The target is exosporium protein C from Bacillales; the sequence shown may be only one domain of it.

Target sequence: MSNISKIIKSSGILNNFNFQAFLVDVEVANLDPDDDRKALVKIFSWNNNIPTLLPVLSFNGPNLTEGNGGAITIKESTTCSFVAFTTGVFAYEVRVTLFNTSENVVVTSQGIELSGNNVVGQTVLDKDFKTVDLD

Starting binder, a nanobody, numbered sequentially: QVQLQESGGGLVQPGGSLRLSCAASGLTSGINGMSWYRQAPGKERELVATTEHIIGFIQYADSVKGRFTISRDNAKNTVSLQMNSLKPEDTAVYYCNLFRLTGGGRGTYWGQGTQVTVSS

Structure prediction before any mutation:
Amino acid sequence: MSNISKIIKSSGILNNFNFQAFLVDVEVANLDPDDDRKALVKIFSWNNNIPTLLPVLSFNGPNLTEGNGGAITIKESTTCSFVAFTTGVFAYEVRVTLFNTSENVVVTSQGIELSGNNVVGQTVLDKDFKTVDLD
Amino acid sequence: QVQLQESGGGLVQPGGSLRLSCAASGLTSGINGMSWYRQAPGKERELVATTEHIIGFIQYADSVKGRFTISRDNAKNTVSLQMNSLKPEDTAVYYCNLFRLTGGGRGTYWGQGTQVTVSS
């Protein structure tokens, strides 16, 4: 009998001042040279201080994997991108669940404006995600 | 490998209409935002209208709302800008822009531009 452990990491709530970001791109990199990793990315709008789940699209390597927040297996030495549109979103939160282990997994989040550039002040590095206990 | 081709510019009298078109080739899977920008002489390039093909996002600059309409034909990867009630202030080079996001990264692509002149 095995238990599946979870590690949940939150970006906190980022202000999307003047709706400058039209999407947020979350990169989950599996740097492990041998083993796959499993991740679930949820992105919430916090408009009016109430969390609402946003649709998430994922790209596992060169392939587009469309989903609504389902867990994705990330092969060794690869990355997966998770994207949500933030049009009309005043504030948002990125929440990453890593299953079984977080070893050698690195997460970065970037707000992106229509020009394709990163929005200044909407970058969350792995070290700035907070591990939370939501169960 | 991604190429953008604009068409539809020209000379028109105030109050007239023009329709710009931009065809994108070399697209594969990914998120695509197609936009029109314009640049008048001595001014910075500015966003006019944008659309995105997955959620159908559309945004207009305040100066063109109610006069311009952006539309997209996803089967042909073509975006159009219908410009009505044209004013001399709309005189500019209009550029098609493609923003593209894939699992391998991001890219921004520009067309060569098409001149729109609104003059008596």

Every structure here is a computed model, and whether a change strengthens, weakens or preserves binding is likewise a computed judgment, not a measurement.

Step 1 makes two substitutions in the starting design, I55D in CDR2 and T102I in CDR3. According to the prediction, the double variant binds the target far worse than the incumbent, so the starting design stays. Before the change, the binder's I55 lies against the target's F85, while T102 only grazes the target's F59. Afterwards the model offers no trustworthy placement for either new side chain. A plausible reason is that D55 puts a negative charge where a greasy side chain had met an aromatic ring. T102I travels with it, so the two effects can't be separated.

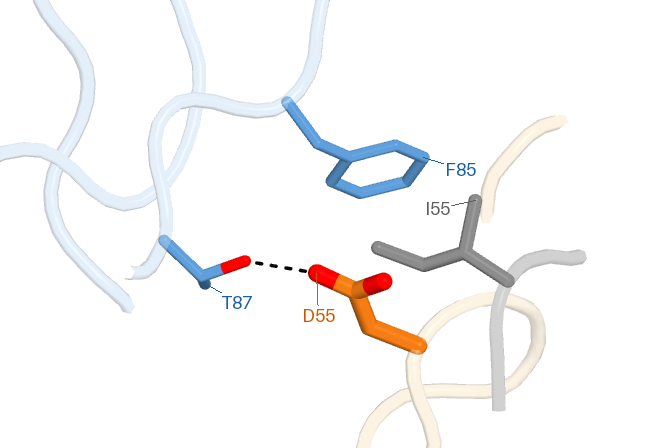
Close-up of I55D, with the old side chain in gray, the new one in orange and the target's F85 and T87 in blue. Dashes in these pictures mark polar contacts in a single prediction; the discussion ignores those that don't recur across predictions.

Step 2 is a single substitution in CDR1, G33A. Affinity after G33A is predicted to stand far above that of the incumbent, and A33 is carried forward. The binder's G33 has no lasting contact with the target. A33 reaches the target's F22, and the binder's E52, in CDR2, now touches F22 as well. The likely reason is modest: a methyl group gives the binder a small nonpolar surface to set against an aromatic ring, where glycine has no side chain to offer. Because the substitution is made alone, the predicted gain belongs to it.

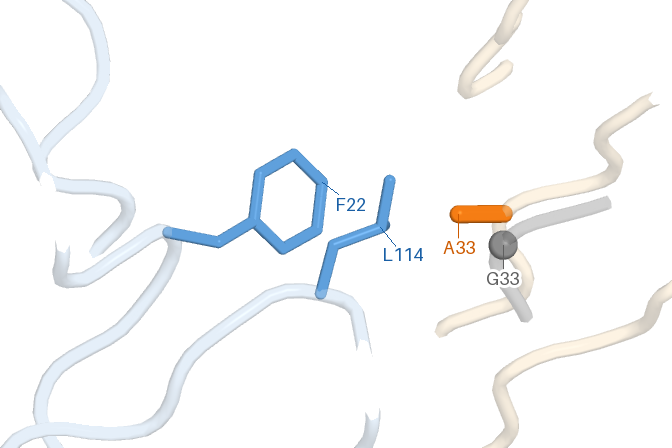
Close-up of G33A, with the target's F22 and L114.

Step 3 makes two substitutions in CDR3, L101F and R106L. Swap in both and the binder ends up, by prediction, a stronger binder than the incumbent, so both are kept. The binder's L101 sits on the target's F59 and V83; F101 holds those two and adds D25 and S81. At position 106 there is a trade. R106 packs on the target's I112 and hydrogen-bonds to the backbone of G116 and to N118, whereas L106 keeps only nonpolar packing, on I112 and G116. The larger aromatic surface of F101 may outweigh the lost hydrogen bonds, but the pair is judged together, so this is only an inference.

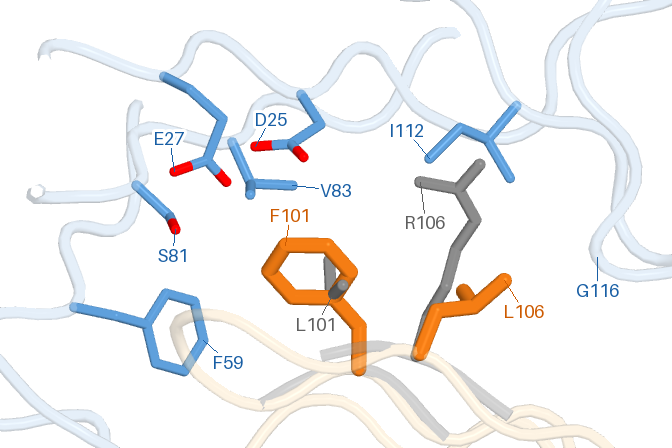
Close-up of L101F and R106L, with the target's D25, E27, F59, S81, V83, I112 and G116.

Step 4 combines I54M in CDR2 with F99W in CDR3. According to the prediction, this variant binds the target far worse than the incumbent, which therefore stands. In the incumbent, the binder's I54 packs on the target's L57 and F85, and F99 is buried among F22, L23, I112, L114 and G116. Neither replacement gets a placement the model trusts. Tryptophan is bulkier than phenylalanine and may not fit among so many neighbors, though the result doesn't show how much of the loss is due to M54.

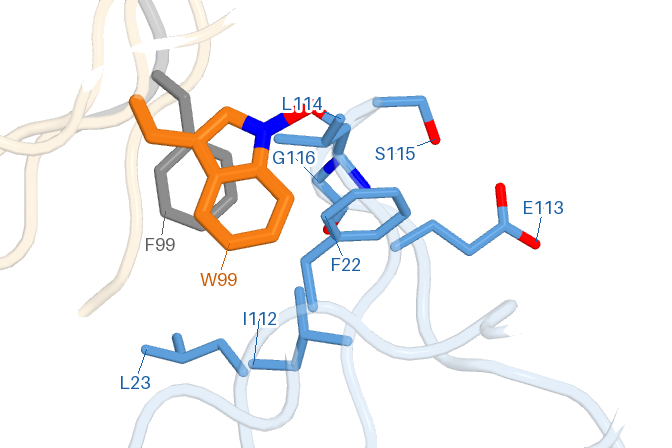
Close-up of F99W, with the target's F22, L23, I112, E113, L114, S115 and G116.

Step 5 tries F57Y in CDR2, alone. Affinity after F57Y is predicted to stand about level with that of the incumbent, so F57 is retained. The binder's F57 rests on the target's F22 and T87, and Y57 rests on the same two residues. The substitution keeps the aromatic ring and adds a hydroxyl, which appears to find no new partner on the target. Unchanged contacts and an unchanged prediction agree.

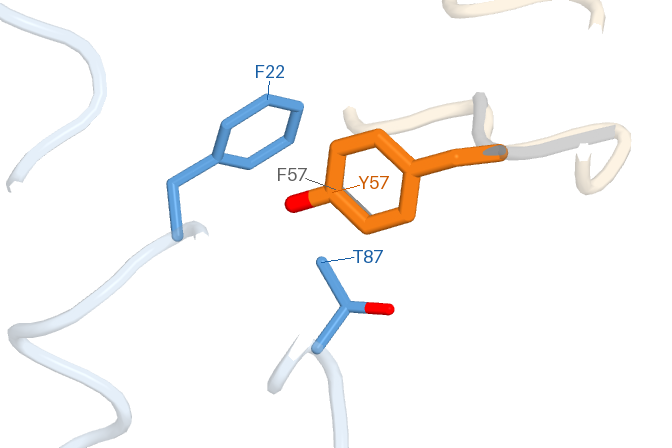
Close-up of F57Y, with the target's F22 and T87.

Step 6 groups three substitutions: S29L in CDR1, with F99W and G103S in CDR3. Swap them in and the binder ends up, by prediction, a far weaker binder, and none is carried forward. The binder's S29 lies at the margin, brushing the target's N63 and L64, and G103 makes only light contact with F59, G61, P62 and S81. F99 is the well-buried member of the group, and once more W99 has no reliable placement; nor do L29 and S103. The bulk of tryptophan remains a reasonable suspect, since F99W is common to this step and step 4, but it has not been tested alone.

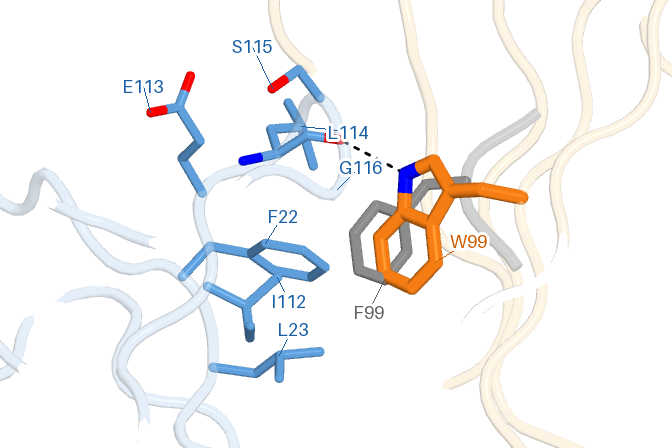
Close-up of F99W, with the target's F22, L23, I112, E113, L114, S115 and G116.

Step 7 makes G30N and S35Q in CDR1 together with F101D in CDR3. According to the prediction, the triple variant binds the target far worse than the incumbent, and F101 stays. The binder's G30 and S35 make only slight contact, with the target's F59 and L114 respectively. F101 has much more to lose: it packs on D25, F59, S81 and V83. No new side chain is placed with confidence. An aspartate at 101 would give up the aromatic surface and bring a negative charge near the target's own D25, a likely source of trouble, though the other two substitutions may contribute.

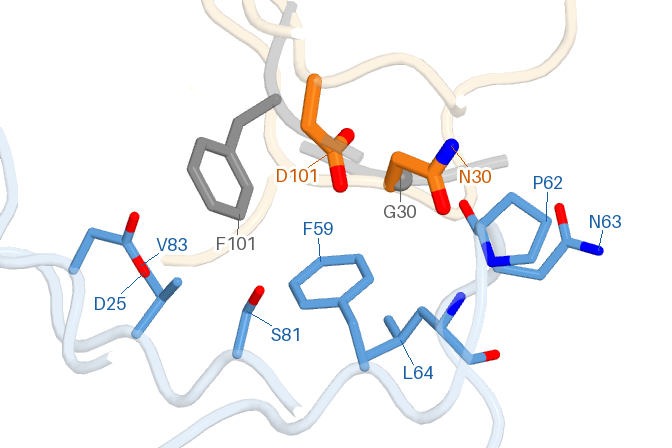
Close-up of F101D and G30N, the variant laid onto the earlier design's pose, with the target's D25, F59, P62, N63, L64, S81 and V83.

Step 8 changes G56N in CDR2, and R100S and L106R in CDR3. Affinity after these three is predicted to stand above that of the incumbent, and all three are carried forward. Positions 56 and 100 of the binder have no lasting contact with the target before or after. R106 is the starting residue restored: it again packs on the target's I112 and hydrogen-bonds to the backbone of G116 and to N118. Elsewhere, F101 gains L23 and I112, and T108 hydrogen-bonds to the backbone of S115. The recovered polar contacts offer a sensible explanation, but N56 and S100 could act in ways that a contact list doesn't reveal.

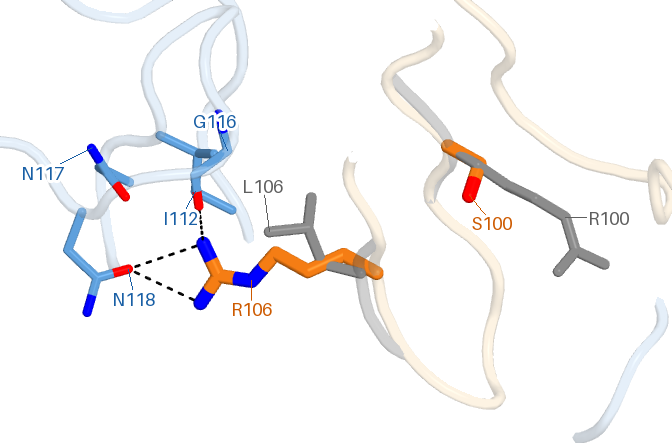
Close-up of L106R and R100S, with the target's I112, G116, N117 and N118.

Step 9 combines I54F in CDR2 with F99Y and G103A in CDR3. Swap them in and the binder ends up, by prediction, far weaker than the incumbent, which is unchanged. The binder's F54 gives up the target's L57 and F85 and lies on E66 instead. Y99 keeps L23, I112 and G116 but loses F22, while A103 moves onto P62. R106 gains a salt bridge with D25, yet I31 loses L23, and F101 loses both L23 and I112. The added hydroxyl of Y99 may suit a nonpolar setting poorly, but three substitutions share this result.

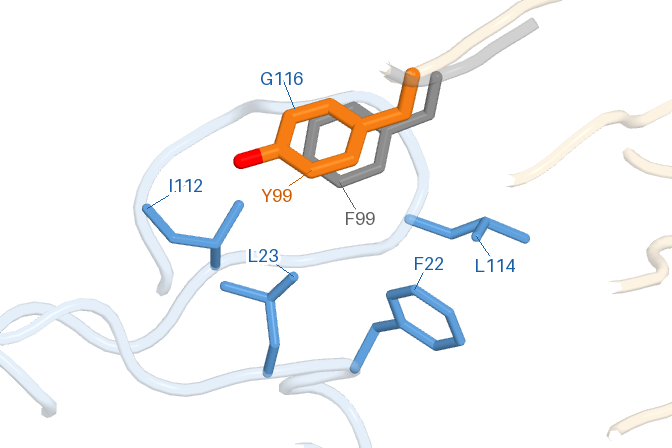
Close-up of F99Y, with the target's F22, L23, I112, L114 and G116.

Step 10 is I31S in CDR1, alone. According to the prediction, the I31S variant binds the target far worse than the incumbent, so I31 remains. The binder's I31 packs on five target residues: L23, L57, F59, V83 and F85. S31 keeps only F59. The whole pose shifts, and contacts made by the binder's L47 and F101 are lost too. A small polar side chain is a poor substitute for isoleucine among nonpolar neighbors, and here no other substitution shares the blame.

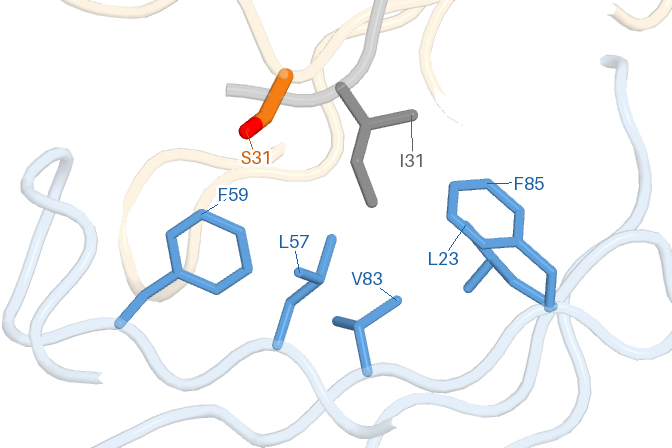
Close-up of I31S, with the target's L23, L57, F59, V83 and F85.

Step 11 takes I54F, seen in step 9, and tests it alone. Affinity after I54F is predicted to stand about level with that of the incumbent, so I54 is kept. The binder's F54 holds the target's L57 and F85 and adds L64. The binder's G104 also gains a backbone-to-backbone hydrogen bond with G61, while F101 loses L23 and R106 loses its hydrogen bond to the backbone of G116. Gains and losses may roughly cancel. I54F by itself therefore doesn't account for the large predicted loss in step 9.

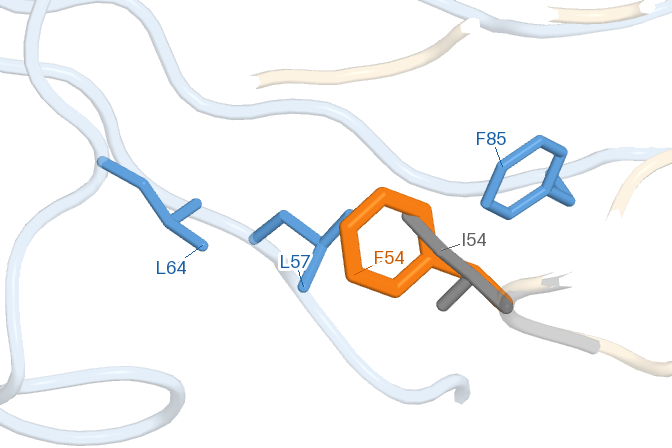
Close-up of I54F, with the target's L57, L64 and F85.

Step 12 makes S29W and G30M in CDR1 and T102V in CDR3. Swap them in and the binder ends up, by prediction, weaker than the incumbent, and none is kept. The binder's W29 finds no lasting contact, despite its size. M30 gains the target's F59 and L64, and V102 keeps F59 and adds P62. The one listed loss is I31's contact with L23. On balance the contacts don't explain the result; added nonpolar surface at the edge evidently doesn't guarantee a better prediction.

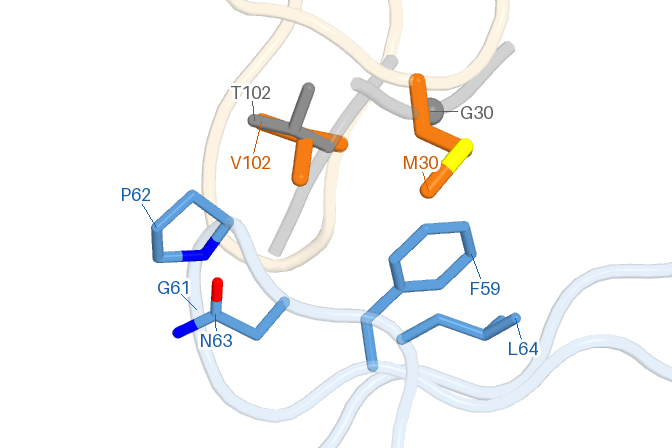
Close-up of T102V and G30M, with the target's F59, G61, P62, N63 and L64.

Step 13 changes I31V and A33Y in CDR1 and T50F in CDR2. According to the prediction, the variant binds the target worse than the incumbent, so A33 and its neighbors stay. The binder's V31 keeps L23 and F85 but drops L57, F59 and V83. Y33 gains much: packing on F22, F85, T87 and L114, and a side-chain hydrogen bond to the backbone of F22. F50 adds F22 to L114. In exchange, the binder's E52, F57 and F99 all lose F22. The two large rings may crowd out those older partners, although V31 could also matter.

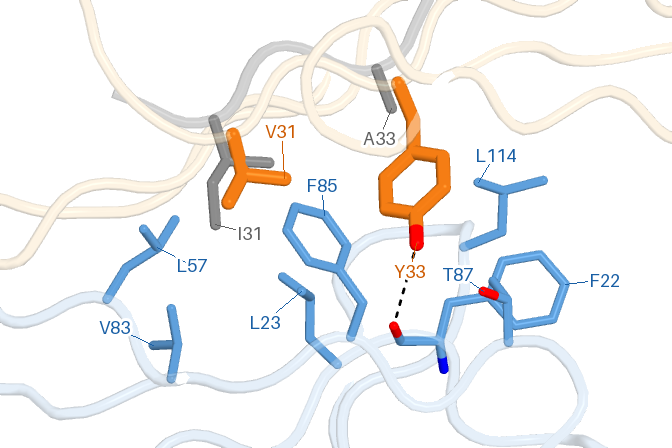
Close-up of I31V and A33Y, with the target's F22, L23, L57, V83, F85, T87 and L114.

Step 14 returns to CDR1 with I31F, alone. Affinity after I31F is predicted to stand far below that of the incumbent, and I31 holds its place. The binder's F31 touches the target's F22, L23 and F85 but loses L57, F59 and V83. Nearby, E52 and F99 let go of F22, and I54 lets go of F85. F31 is nonpolar, so greasiness alone isn't enough here; the larger ring probably fits this spot less well than isoleucine does.

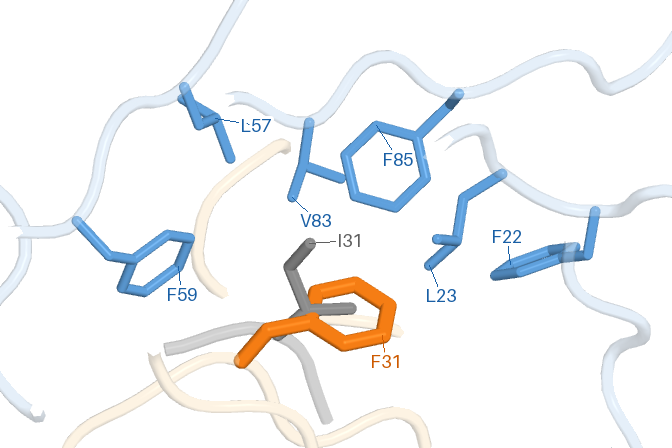
Close-up of I31F, with the target's F22, L23, L57, F59, V83 and F85.

Step 15 groups G30Y and S35N in CDR1 with G103S in CDR3. Swap them in and the binder ends up, by prediction, weaker than the incumbent, which doesn't change. Yet the contacts grow. The binder's Y30 packs on the target's L57, F59 and L64, and N35 on L114. S103 packs on F59 and G61, forms a backbone-to-backbone hydrogen bond with G61 and hydrogen-bonds to S81. Nothing in this list explains the predicted loss, which is a useful warning against judging a design by counting its contacts.

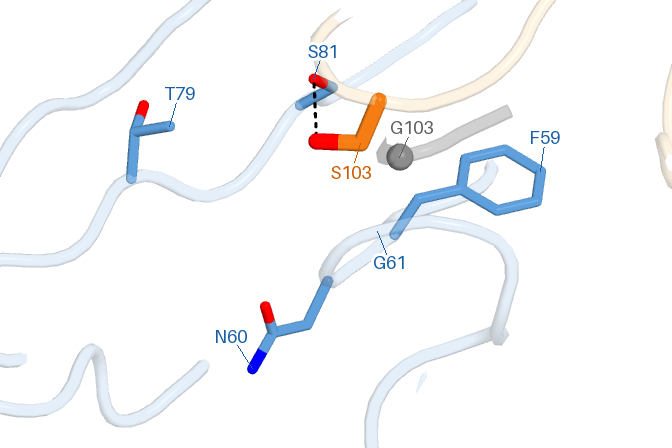
Close-up of G103S, with the target's F59, N60, G61, T79 and S81.

Step 16 pairs A33G in CDR1 with E52S in CDR2. According to the prediction, the double variant binds the target far worse than the incumbent, so A33 and E52 both stay. The binder's G33 loses the target's F22, as expected from step 2 in reverse. S52 also gives up F22 and only skims F85. Beyond these, I31 loses L23, L47 loses L114 and F57 loses F22. Both replacements are smaller and leave less surface against the target's rings, but the pair can't be split.

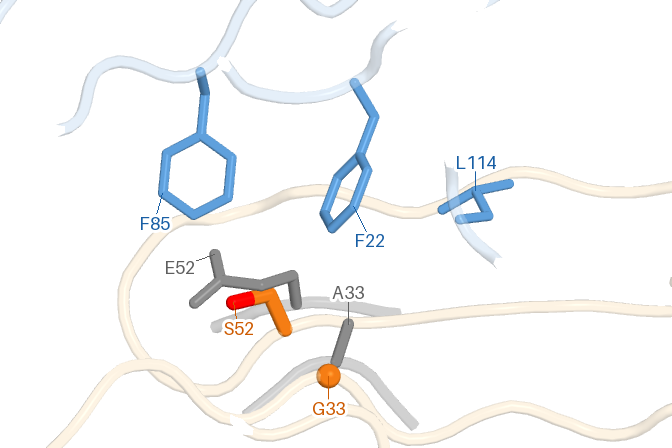
Close-up of E52S and A33G, with the target's F22, F85 and L114.

Step 17 combines E52D in CDR2 with F99G and T108R in CDR3. Affinity after these three is predicted to stand far below that of the incumbent, and none is adopted. The binder's D52 keeps F22 but loses F85. G99 loses every lasting contact that F99 had, with F22, L23, I112 and G116. R108 still hydrogen-bonds to the backbone of S115. The pose shifts, costing contacts at I31, A33 and L47, while F101 gains G116 and T102 gains V83. Removing the aromatic side chain at 99 is the most obvious loss, though not an isolated one.

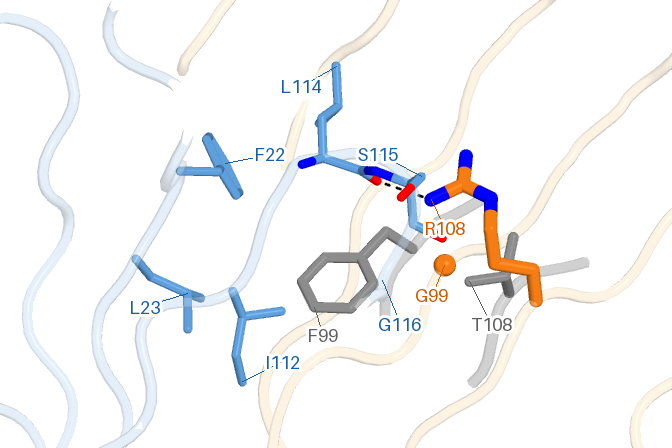
Close-up of F99G and T108R, with the target's F22, L23, I112, L114, S115 and G116.

Step 18 makes two substitutions in CDR2, E52L and I54T. Swap them in and the binder ends up, by prediction, weaker than the incumbent, which stands. The binder's L52 keeps both of E52's partners, F22 and F85. T54 holds F85 but loses L57, and A33 and F57 both lose F22. Threonine is more polar than isoleucine, which may suit L57 poorly; how much L52 adds to the loss is unclear.

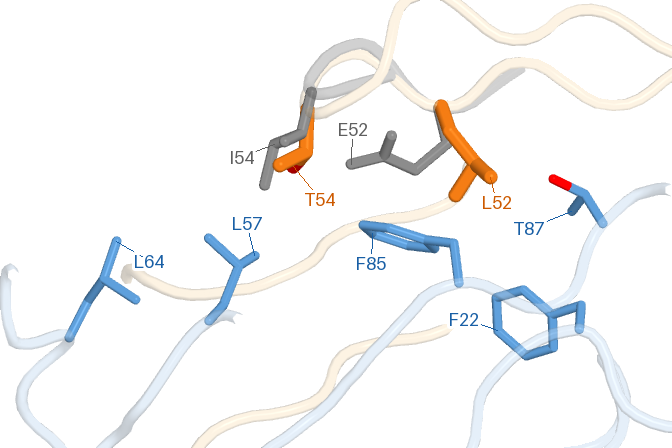
Close-up of E52L and I54T, with the target's F22, L57, L64, F85 and T87.

The best design overall is thus the one set at step 8. It differs from the start by G33A, G56N, R100S and L101F, with R106 back in place, and it is predicted to bind far better than the starting design.

Final binder: QVQLQESGGGLVQPGGSLRLSCAASGLTSGINAMSWYRQAPGKERELVATTEHIINFIQYADSVKGRFTISRDNAKNTVSLQMNSLKPEDTAVYYCNLFSFTGGGRGTYWGQGTQVTVSS

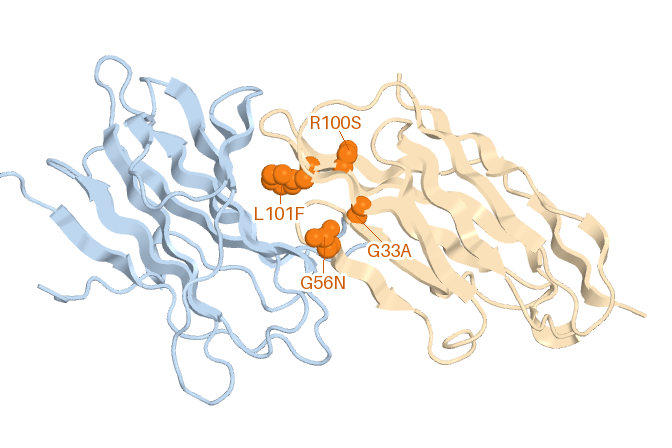
The whole final complex, with the target in pale blue, the binder in pale orange and the side chains that differ from the start as orange spheres.

What does this target want from a binder? The predictions favor a mostly nonpolar surface set against the target's F22, L23, L57, F59, V83, F85 and I112, with a few polar contacts at its G116 to N118 loop.

The clearest lessons come from single substitutions. Position 31 favors isoleucine: serine and phenylalanine each cost a great deal by prediction, so both polarity and excess bulk are best avoided. Position 33 favors a small side chain with some surface: alanine is far better than glycine, while tyrosine appears only in a losing group. Position 57 accepts phenylalanine or tyrosine, and position 54 accepts isoleucine or phenylalanine; methionine and threonine at 54 appear only in losing groups.

Other lessons carry more doubt. Position 99 seems to want phenylalanine, since every group replacing it with tryptophan, tyrosine or glycine loses badly. Position 101 appears to favor phenylalanine over leucine, and an acid there looks risky beside the target's D25. Arginine at 106 offers both packing and hydrogen bonds, and its return accompanies a predicted gain, but leucine also appeared in an improving pair. Glutamate at 52 is worth keeping for now, as serine, aspartate and leucine all sit in losing groups. At 55, a nonpolar residue looks safer than a charged one.

Finally, the predictions give little support to filling in the edges. Larger side chains at 29 and 30, or additions at 103, come only in groups that lose, even where they gain contacts. The safer course is to protect the nonpolar core first, and to test substitutions singly wherever the cause matters.